Biochemist: This site on a Micromonospora flavin reductase mixes loops rich in alanine, proline and leucine with positively charged arginines. How can an antibody cover the nonpolar patches while satisfying the charges and backbone groups around them?

The target sequence is: MSVPHTPLRPLWLCRSCAAPWPCAPARLRLLQEYADDRVTLLVHLGGMLHDAAGELHRLHPDDGPTPTQLFTRFLGWAMRSTHPDRVPYPKI

The starting antibody Fv is: VH: QVQLQQWGAGLLKPSETLSLTCAVYGGSLSDSNWSWIRQPPGKGLEWIGEIYDLEIIKYNPSLKSRVTMSVDTSKNQFSLKVSSVTAADTAVYFCARTHPEIAGMDVWGKGTTVTVSS VL: QSVLTQPPSASGTPGQRVSISCSGSSSNSELVFVWWYQQLPGTAPKLLIFRYDQRPSGVPDRFSGSKSGTSASLAISGLRSEDEADYYCAAIDSRSPTKVFGTGTKVTVL

The predicted pose of the binder on its target:
């Protein structure tokens, strides 16, 4: 029954948790999936940043996220992240 | 079990800045997302904003120009400031834990009553 | 701004079923993620329903949720006096996108 933590476009919210994508669970999964290939992860996220910038600008032409906000959201965590070591989420 | 304790000044004059703090016990700030909500007397709930992953902050668009939220990881606390208050900001203010898998506010503080004199 | 409209009140006698609607505004989207909260008098709200129809641990199964297009519904079956409270839906405003609470419904047990 769980909904995957993937982006709901063009809003770029997580389909599962409604947080701005990439949400914390999505970030953890991506770090694990690309554990041996950080460059490929950054290229992938850069492509998604590009798509999100265009889509969010169309939704919010006057009040959309800045380039710095988008970089922090999509790439910043992946450029400075080490091995994911977050504890399990609290029970629902 | 996560528990929240909140505090701040309860009586303000117009134009002052409201400052509230919420301390997290039984969990870490890094484990969840964190919200502020308010409720004017006799009225409904109004979402103020939420901190995601300690760094991404979303605000209610109608309040965004006056509101600042922040975290203090060393104290395991998060905070709300509302500048230039008026009588319309009189409310009970709640902090809440937003569960990262469902985005639901499943743990709430007890509320802080804030009155802005007219 | 999107508005989630709820009836201001609903009532029933013990044992009856009460339903509360939550309708999306005239904005350009369906309701995205629906939560329901219960607020007993003088207390903070409590999460009853997430993801339209799911219950957190500890919420009785007499509380149920559903969604149809731009509206959602909370049903309370087997109404009890302790269910007398204010009930709020919440959803994502698809344009901002931020969380929005509904206008609230006071449930009275007669």
């Amino acid at each position: 029954m769980s909904v995957p933590h993937t982006p709901l476009r063009p809003l770029w919210l997580c389909r599962s948790c409604a947080a701005p994508w990439p949400c914390a669970p999505a970030r953890l999964r991506l770090l694990q999936e690309y554990a041996d290939d950080r460059v490929t992860l950054l290229v992938h996220l850069g492509g998604m940043l590009h798509d999100a910038a265009g889509e969010l600008h169309r939704l919010h032409p006057d009040d959309g996220p800045t380039p710095t906000q988008l970089f922090t959201r999509f790439l910043g965590w992946a450029m400075r992240s080490t091995h994911p070591d977050r504890v399990p989420y609290p029970k629902i | 079990q996560v528990q929240l304790q909140q505090w701040g000044a309860g009586l303000l004059k117009p134009s002052e800045t409201l400052s509230l703090t919420c301390a997290v016990y039984g969990g870490s700030l890094s484990d969840s997302n964190w919200s502020w909500i308010r409720q004017p007397p006799g009225k409904g709930l109004e979402w103020i904003g939420e901190i995601y992953d300690l760094e991404i902050i979303k605000y209610n668009p109608s309040l965004k120009s006056r509101v600042t939220m922040s975290v203090d990881t060393s104290k395991n606390q998060f905070s709300l400031k509302v500048s230039s208050v008026t009588a319309a900001d009189t409310a009970v203010y709640f902090c809440a834990r937003t569960h990262p898998e469902i985005a639901g506010m499943d743990v709430w503080g007890k509320g802080t009553t804030v009155t802005v004199s007219s | 701004q999107s508005v989630l409209t709820q009836p201001p009140s609903a009532s029933g006698t013990p044992g009856q079923r009460v339903s509360i609607s939550c309708s999306g505004s005239s904005s350009n989207s369906e309701l995205v993620f629906v939560w329901w909260y219960q607020q007993l008098p003088g207390t903070a709200p409590k999460l009853l329903i997430f993801r339209y129809d799911q219950r957190p641990s500890g919420v009785p199964d007499r509380f149920s949720g559903s969604k149809s297009g731009t509206s959602a519904s909370l049903a309370i079956s087997g109404l009890r006096s302790e269910d007398e409270a204010d009930y709020y839906c919440a959803a994502i405003d698809s344009r901002s996108p931020t969380k929005v609470f509904g206008t609230g419904t006071k449930v009275t047990v007669l």

Structural biologist: We can compare each variant with the best design so far. Every structure, gain, loss and unchanged result here is a computational estimate, not a measurement. HC and LC mark the antibody's heavy and light chains, each numbered sequentially rather than by an antibody scheme.

Biochemist: What happens with HC p.Asp31Gly + LC p.Ile92Asp?

Structural biologist: HC Asp31 in CDR-H1 grazes the target's C-terminal tail, while LC Ile92 in CDR-L3 rests against target Leu13. The pair ranks far lower than the start, and no reliable pose emerges. A charge beside leucine may be costly, but the glycine could also contribute.

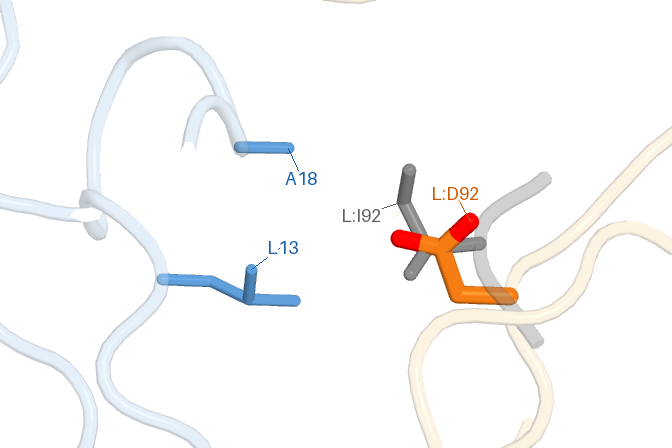
LC p.Ile92Asp is shown near target Leu13 and Ala18, with the old side chain gray, the new one orange and target residues blue. Here and below, any dashes link polar atoms that lie close in one sampled model; the discussion ignores those that don't recur across predictions.

Biochemist: And HC p.Asp31Trp + HC p.Tyr52Ile + LC p.Phe33Thr?

Structural biologist: Besides that lightly engaged aspartate, this replaces HC Tyr52 in CDR-H2, which lies on target Ala19 and Pro20, and LC Phe33 in CDR-L1, which covers target Leu8, Arg15 and Ala18. It is computed to be strongly unfavorable, with no dependable placement. Losing both aromatic surfaces is a plausible cause, though the edits cannot be separated.

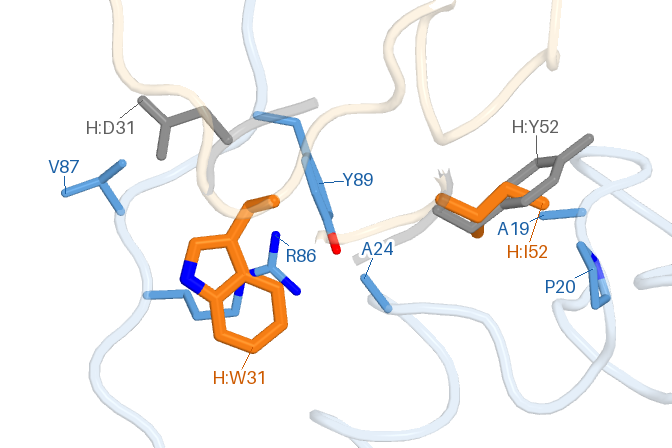
HC p.Asp31Trp + HC p.Tyr52Ile are overlaid on the earlier pose, near target Ala19, Pro20, Arg86 and Tyr89.

Biochemist: What about HC p.Ile102Asn in CDR-H3?

Structural biologist: The isoleucine meets target Ile92, in the tail. This variant ranks higher and becomes the best design so far. Asparagine lightly touches target Ser16 and Cys17, HC His99 and LC Phe50 lose their tail contacts, and LC Val32 gains target Leu8. A polar side chain may suit that loop, and gripping the tail's tip appears dispensable.

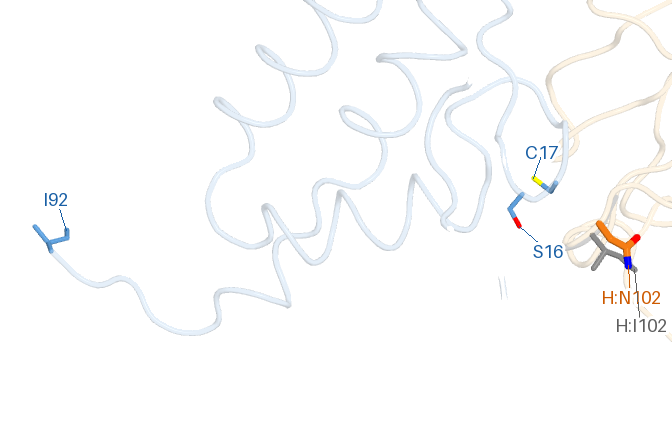
HC p.Ile102Asn is shown with target Ser16, Cys17 and Ile92.

Biochemist: On that background, how does HC p.Asn33Asp fare?

Structural biologist: This CDR-H1 asparagine only brushes target Ala19. The variant ranks far lower, and its pose is uncertain. Since the shape hardly changes, the likely trouble is a negative charge near a nonpolar surface, or the loss of the amide's hydrogen-bond donor.

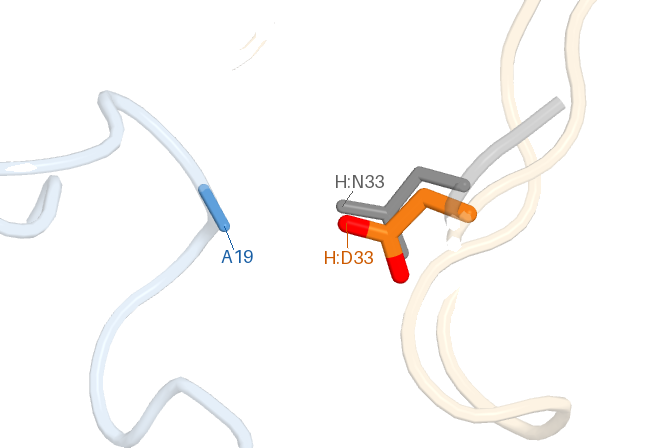
HC p.Asn33Asp is shown beside target Ala19.

Biochemist: What does HC p.Asn33Asp + HC p.Pro100Ile + LC p.Pro97Met do?

Structural biologist: HC Asn33 borders target Ala19, HC Pro100 in CDR-H3 skims target His5 and Cys17, and LC Pro97 in CDR-L3 sits against target His60. The combination is computed to be very unfavorable and cannot be placed reliably. The aspartate alone causes a large drop, so we learn little about either proline.

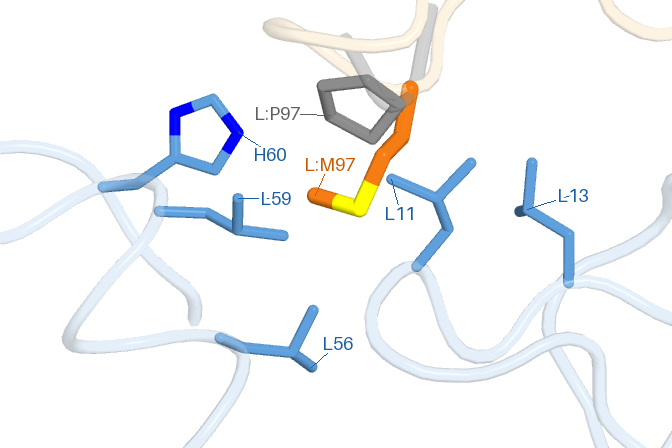
LC p.Pro97Met is shown among target Leu11, Leu13, Leu56, Leu59 and His60.

Biochemist: And HC p.Asp53Asn?

Structural biologist: This CDR-H2 aspartate lies at the fringe of target Cys23, Ala24 and Arg27. The ranking is essentially unchanged, so the edit is not kept. Asparagine makes similarly faint contacts, adding target Pro22, which suggests the charge contributes little despite the nearby arginine.

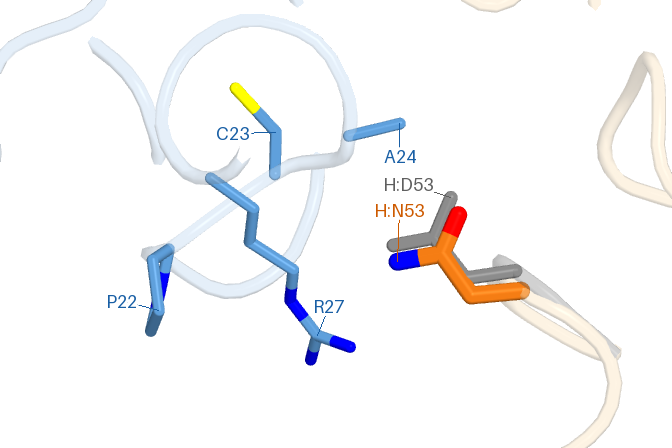
HC p.Asp53Asn is shown with target Pro22, Cys23, Ala24 and Arg27.

Biochemist: How about HC p.Glu55Asn + LC p.Phe33Tyr?

Structural biologist: HC Glu55 in CDR-H2 forms a salt bridge with target Arg27, and LC Phe33 contacts target Leu8, Leu13, Arg15 and Ala18. This variant ranks lower. Tyrosine hydrogen-bonds to the backbone of target Cys14 and Arg15, but the salt bridge disappears, as does packing by LC Val32, Ile92 and Pro97. The new bonds apparently do not repay those losses.

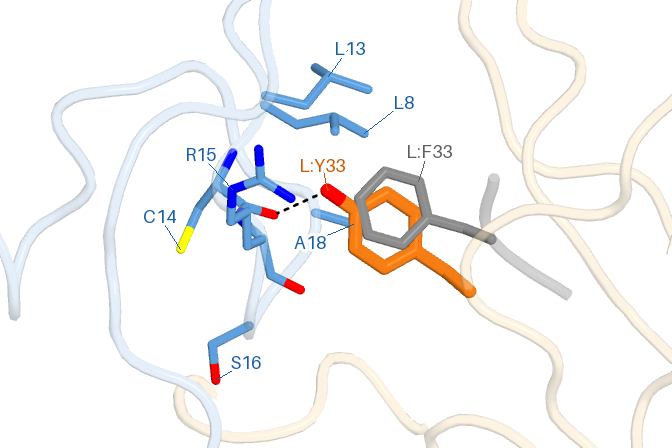
LC p.Phe33Tyr is shown against target Leu8, Leu13, Cys14, Arg15 and Ala18.

Biochemist: What comes of HC p.Asp53Asn + HC p.Pro100Ile + LC p.Tyr52Asp?

Structural biologist: Both HC residues make only the glancing contacts already described, and LC Tyr52 in CDR-L2 has no persistent partner. The set is computed to be favorable, and all three edits carry forward. HC Asn53 now leans on target Arg27, HC Ile100 reaches target Ala24 and Pro25, and LC Asp52 stays unengaged. Added nonpolar packing is an attractive explanation, since the asparagine alone is neutral, but no variant isolates it.

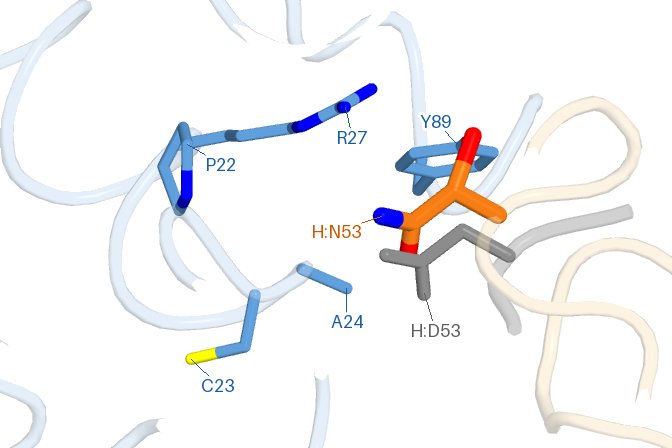
HC p.Asp53Asn is shown near target Pro22, Ala24, Arg27 and Tyr89.

Biochemist: And HC p.Tyr52Val + LC p.Ser94Tyr + LC p.Pro97Gln?

Structural biologist: HC Tyr52 covers target Ala19 and Pro20; in CDR-L3, LC Ser94 grazes target Leu11 and LC Pro97 meets target His60. The result ranks much lower. The new tyrosine packs against that leucine and glutamine hydrogen-bonds to the histidine, but valine scarcely reaches its patch. HC Asn53 and LC Ile92 also lose packing. Removing the HC ring may outweigh the added contacts.

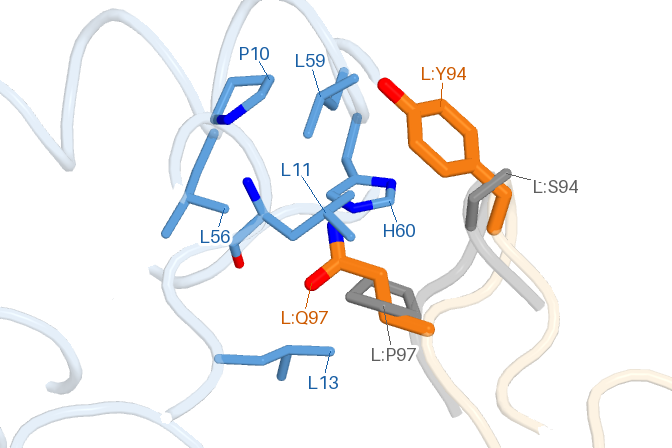
LC p.Pro97Gln + LC p.Ser94Tyr are shown with target Leu11, Leu13 and His60.

Biochemist: What about HC p.Ile100Met + HC p.Asn102Ser?

Structural biologist: HC Ile100 sits on target Ala24 and Pro25, while HC Asn102 now has no stable contact. The pair is computed to be unfavorable. Methionine trades target Pro25 for Pro90, serine finds no partner, and HC Asn53 and LC Pro97 lose packing. Branched isoleucine may fit better than flexible methionine, though the serine could matter too.

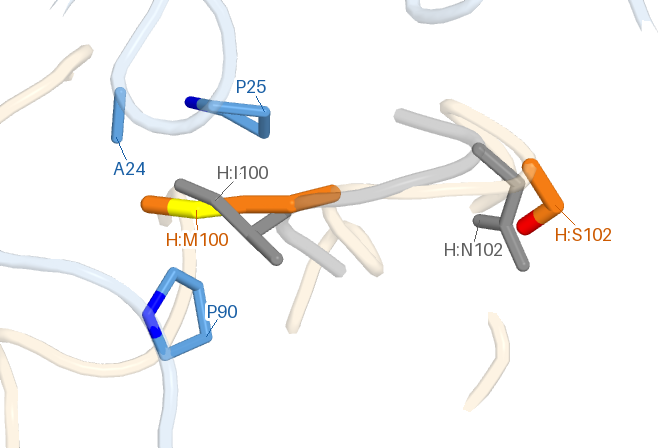
HC p.Ile100Met + HC p.Asn102Ser are shown with target Ala24, Pro25 and Pro90.

Biochemist: How does HC p.Tyr52Lys compare?

Structural biologist: Here only the ring over target Ala19 and Pro20 changes. The variant ranks far lower, without a trustworthy pose. Aromatic faces pack well against proline, and a flexible, charged lysine probably cannot supply that surface.

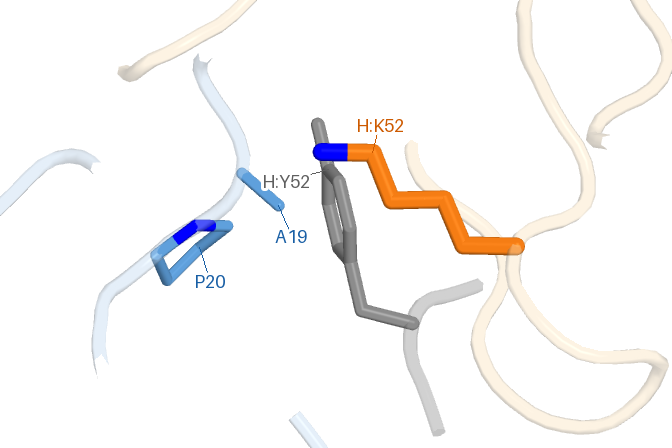
HC p.Tyr52Lys is shown beside target Ala19 and Pro20.

Biochemist: And HC p.Ala103Gly?

Structural biologist: This CDR-H3 alanine rests against target Cys17. Removing its methyl group is computed to be favorable, and the edit is kept. Glycine only brushes the cysteine, LC Phe33 gains target Cys14, and LC Pro97 leaves target His60. Extra room or backbone freedom may let the target loop settle differently.

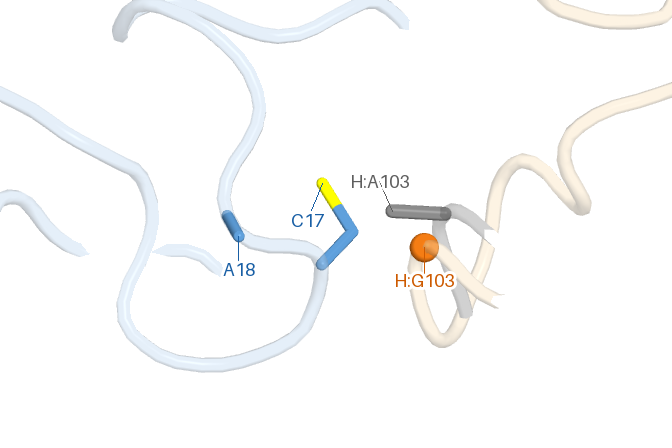
HC p.Ala103Gly is shown next to target Cys17 and Ala18.

Biochemist: What happens with HC p.His99Asp + LC p.Val32Leu?

Structural biologist: At this stage neither residue, in CDR-H3 and CDR-L1 respectively, consistently touches the target. The variant ranks higher and becomes the best design so far. Leucine just reaches target Leu11, and aspartate has no lasting contact. These contacts do not explain the gain.

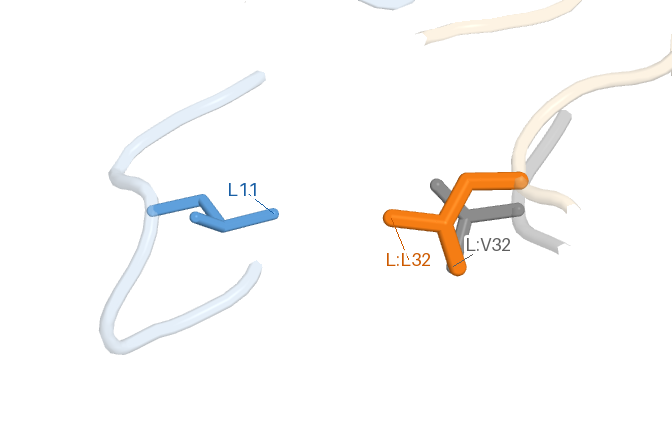
LC p.Val32Leu is shown near target Leu11.

Biochemist: How about HC p.Tyr52Glu + LC p.Leu32Ile?

Structural biologist: The tyrosine still covers target Ala19 and Pro20, and the leucine skims target Leu11. This pair is computed to be strongly unfavorable. Glutamate retains both partners, and isoleucine grazes target Leu8 and Leu11. HC Ile56 gains target Pro20, while HC Ile100 loses target Ala24. A carboxylate probably suits that nonpolar patch poorly even when it touches the same residues, although the LC edit may share the blame.

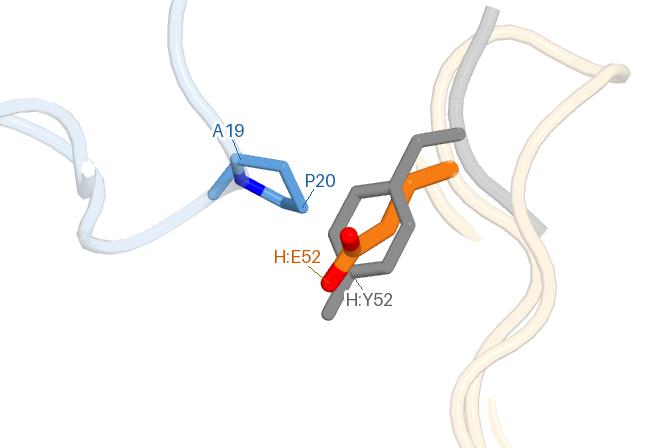
HC p.Tyr52Glu is shown against target Ala19 and Pro20.

Biochemist: And HC p.Asn53Gln + LC p.Leu32Ser + LC p.Ser94Thr?

Structural biologist: HC Asn53 now hydrogen-bonds to the backbone of target Ala24 and lies against target Arg27; both LC residues lightly touch target Leu11. The variant ranks lower. Glutamine bonds instead to the backbone of target Pro22 and contacts target Cys23, Ala24 and Tyr89. LC Ser32 disengages, while LC Thr94 packs against target Leu11. The longer amide or the lost leucine could be responsible.

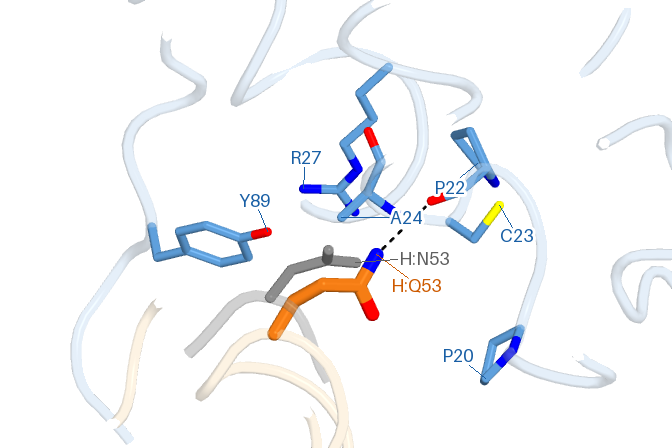
HC p.Asn53Gln is shown among target Pro22, Cys23, Ala24, Arg27 and Tyr89.

Biochemist: What does HC p.Ile56Asp do?

Structural biologist: This CDR-H2 isoleucine lies along target Arg73. The edit is computed to be roughly neutral and is not adopted. Aspartate merely grazes target Pro20 and Arg73, without a salt bridge. HC Lys58 ends up near that like-charged arginine, and HC Asn53 loses its hydrogen bond, so any electrostatic benefit may be cancelled.

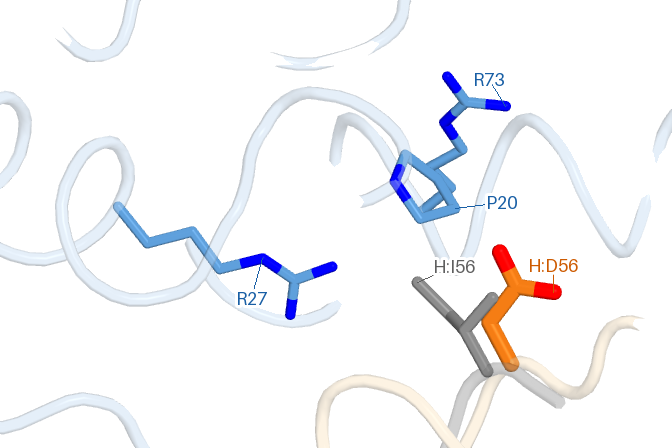
HC p.Ile56Asp is shown with target Pro20, Arg27 and Arg73.

Biochemist: Which design is best overall?

Structural biologist: It carries HC p.Asp53Asn + HC p.His99Asp + HC p.Pro100Ile + HC p.Ile102Asn + HC p.Ala103Gly + LC p.Val32Leu + LC p.Tyr52Asp. It ranks far higher than the start, with a confidently predicted interface.

Its sequence is: VH: QVQLQQWGAGLLKPSETLSLTCAVYGGSLSDSNWSWIRQPPGKGLEWIGEIYNLEIIKYNPSLKSRVTMSVDTSKNQFSLKVSSVTAADTAVYFCARTDIENGGMDVWGKGTTVTVSS VL: QSVLTQPPSASGTPGQRVSISCSGSSSNSELLFVWWYQQLPGTAPKLLIFRDDQRPSGVPDRFSGSKSGTSASLAISGLRSEDEADYYCAAIDSRSPTKVFGTGTKVTVL

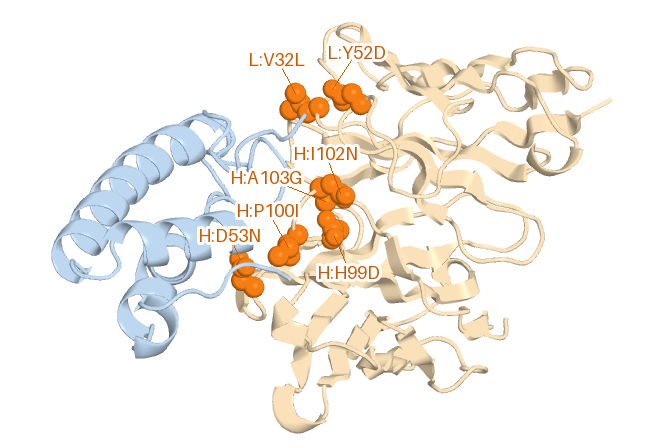
The whole complex is shown with the target pale blue, the binder pale orange and side chains that differ from the start as orange spheres.

Biochemist: So what does this target want from a binder?

Structural biologist: The predictions favor aromatic and aliphatic cover for its loop: HC Tyr52 on target Ala19 and Pro20, LC Phe33 and Trp35 around target Ala18, and LC Ile92 and Pro97 on target Leu13. Nearby, branched HC Ile100 covers target Ala24 and Pro25.

Polar contacts complete the modelled interface. Acidic HC Glu55 pairs with target Arg27 and Arg80, and the short amide of HC Asn53 bonds to the backbone of target Ala24. HC Glu101 and LC Arg51 hydrogen-bond to target Ser16, though no edit tests them. In CDR-H3, single edits support asparagine over isoleucine at HC 102 and glycine over alanine at HC 103.

The predictions most clearly disfavor charge beside target Ala19 and Pro20, whether aspartate at HC 33 or lysine at HC 52. Every variant replacing HC Tyr52 ranks far lower. They also argue against trading established packing or a salt bridge for extra hydrogen bonds, although that lesson rests on combined edits.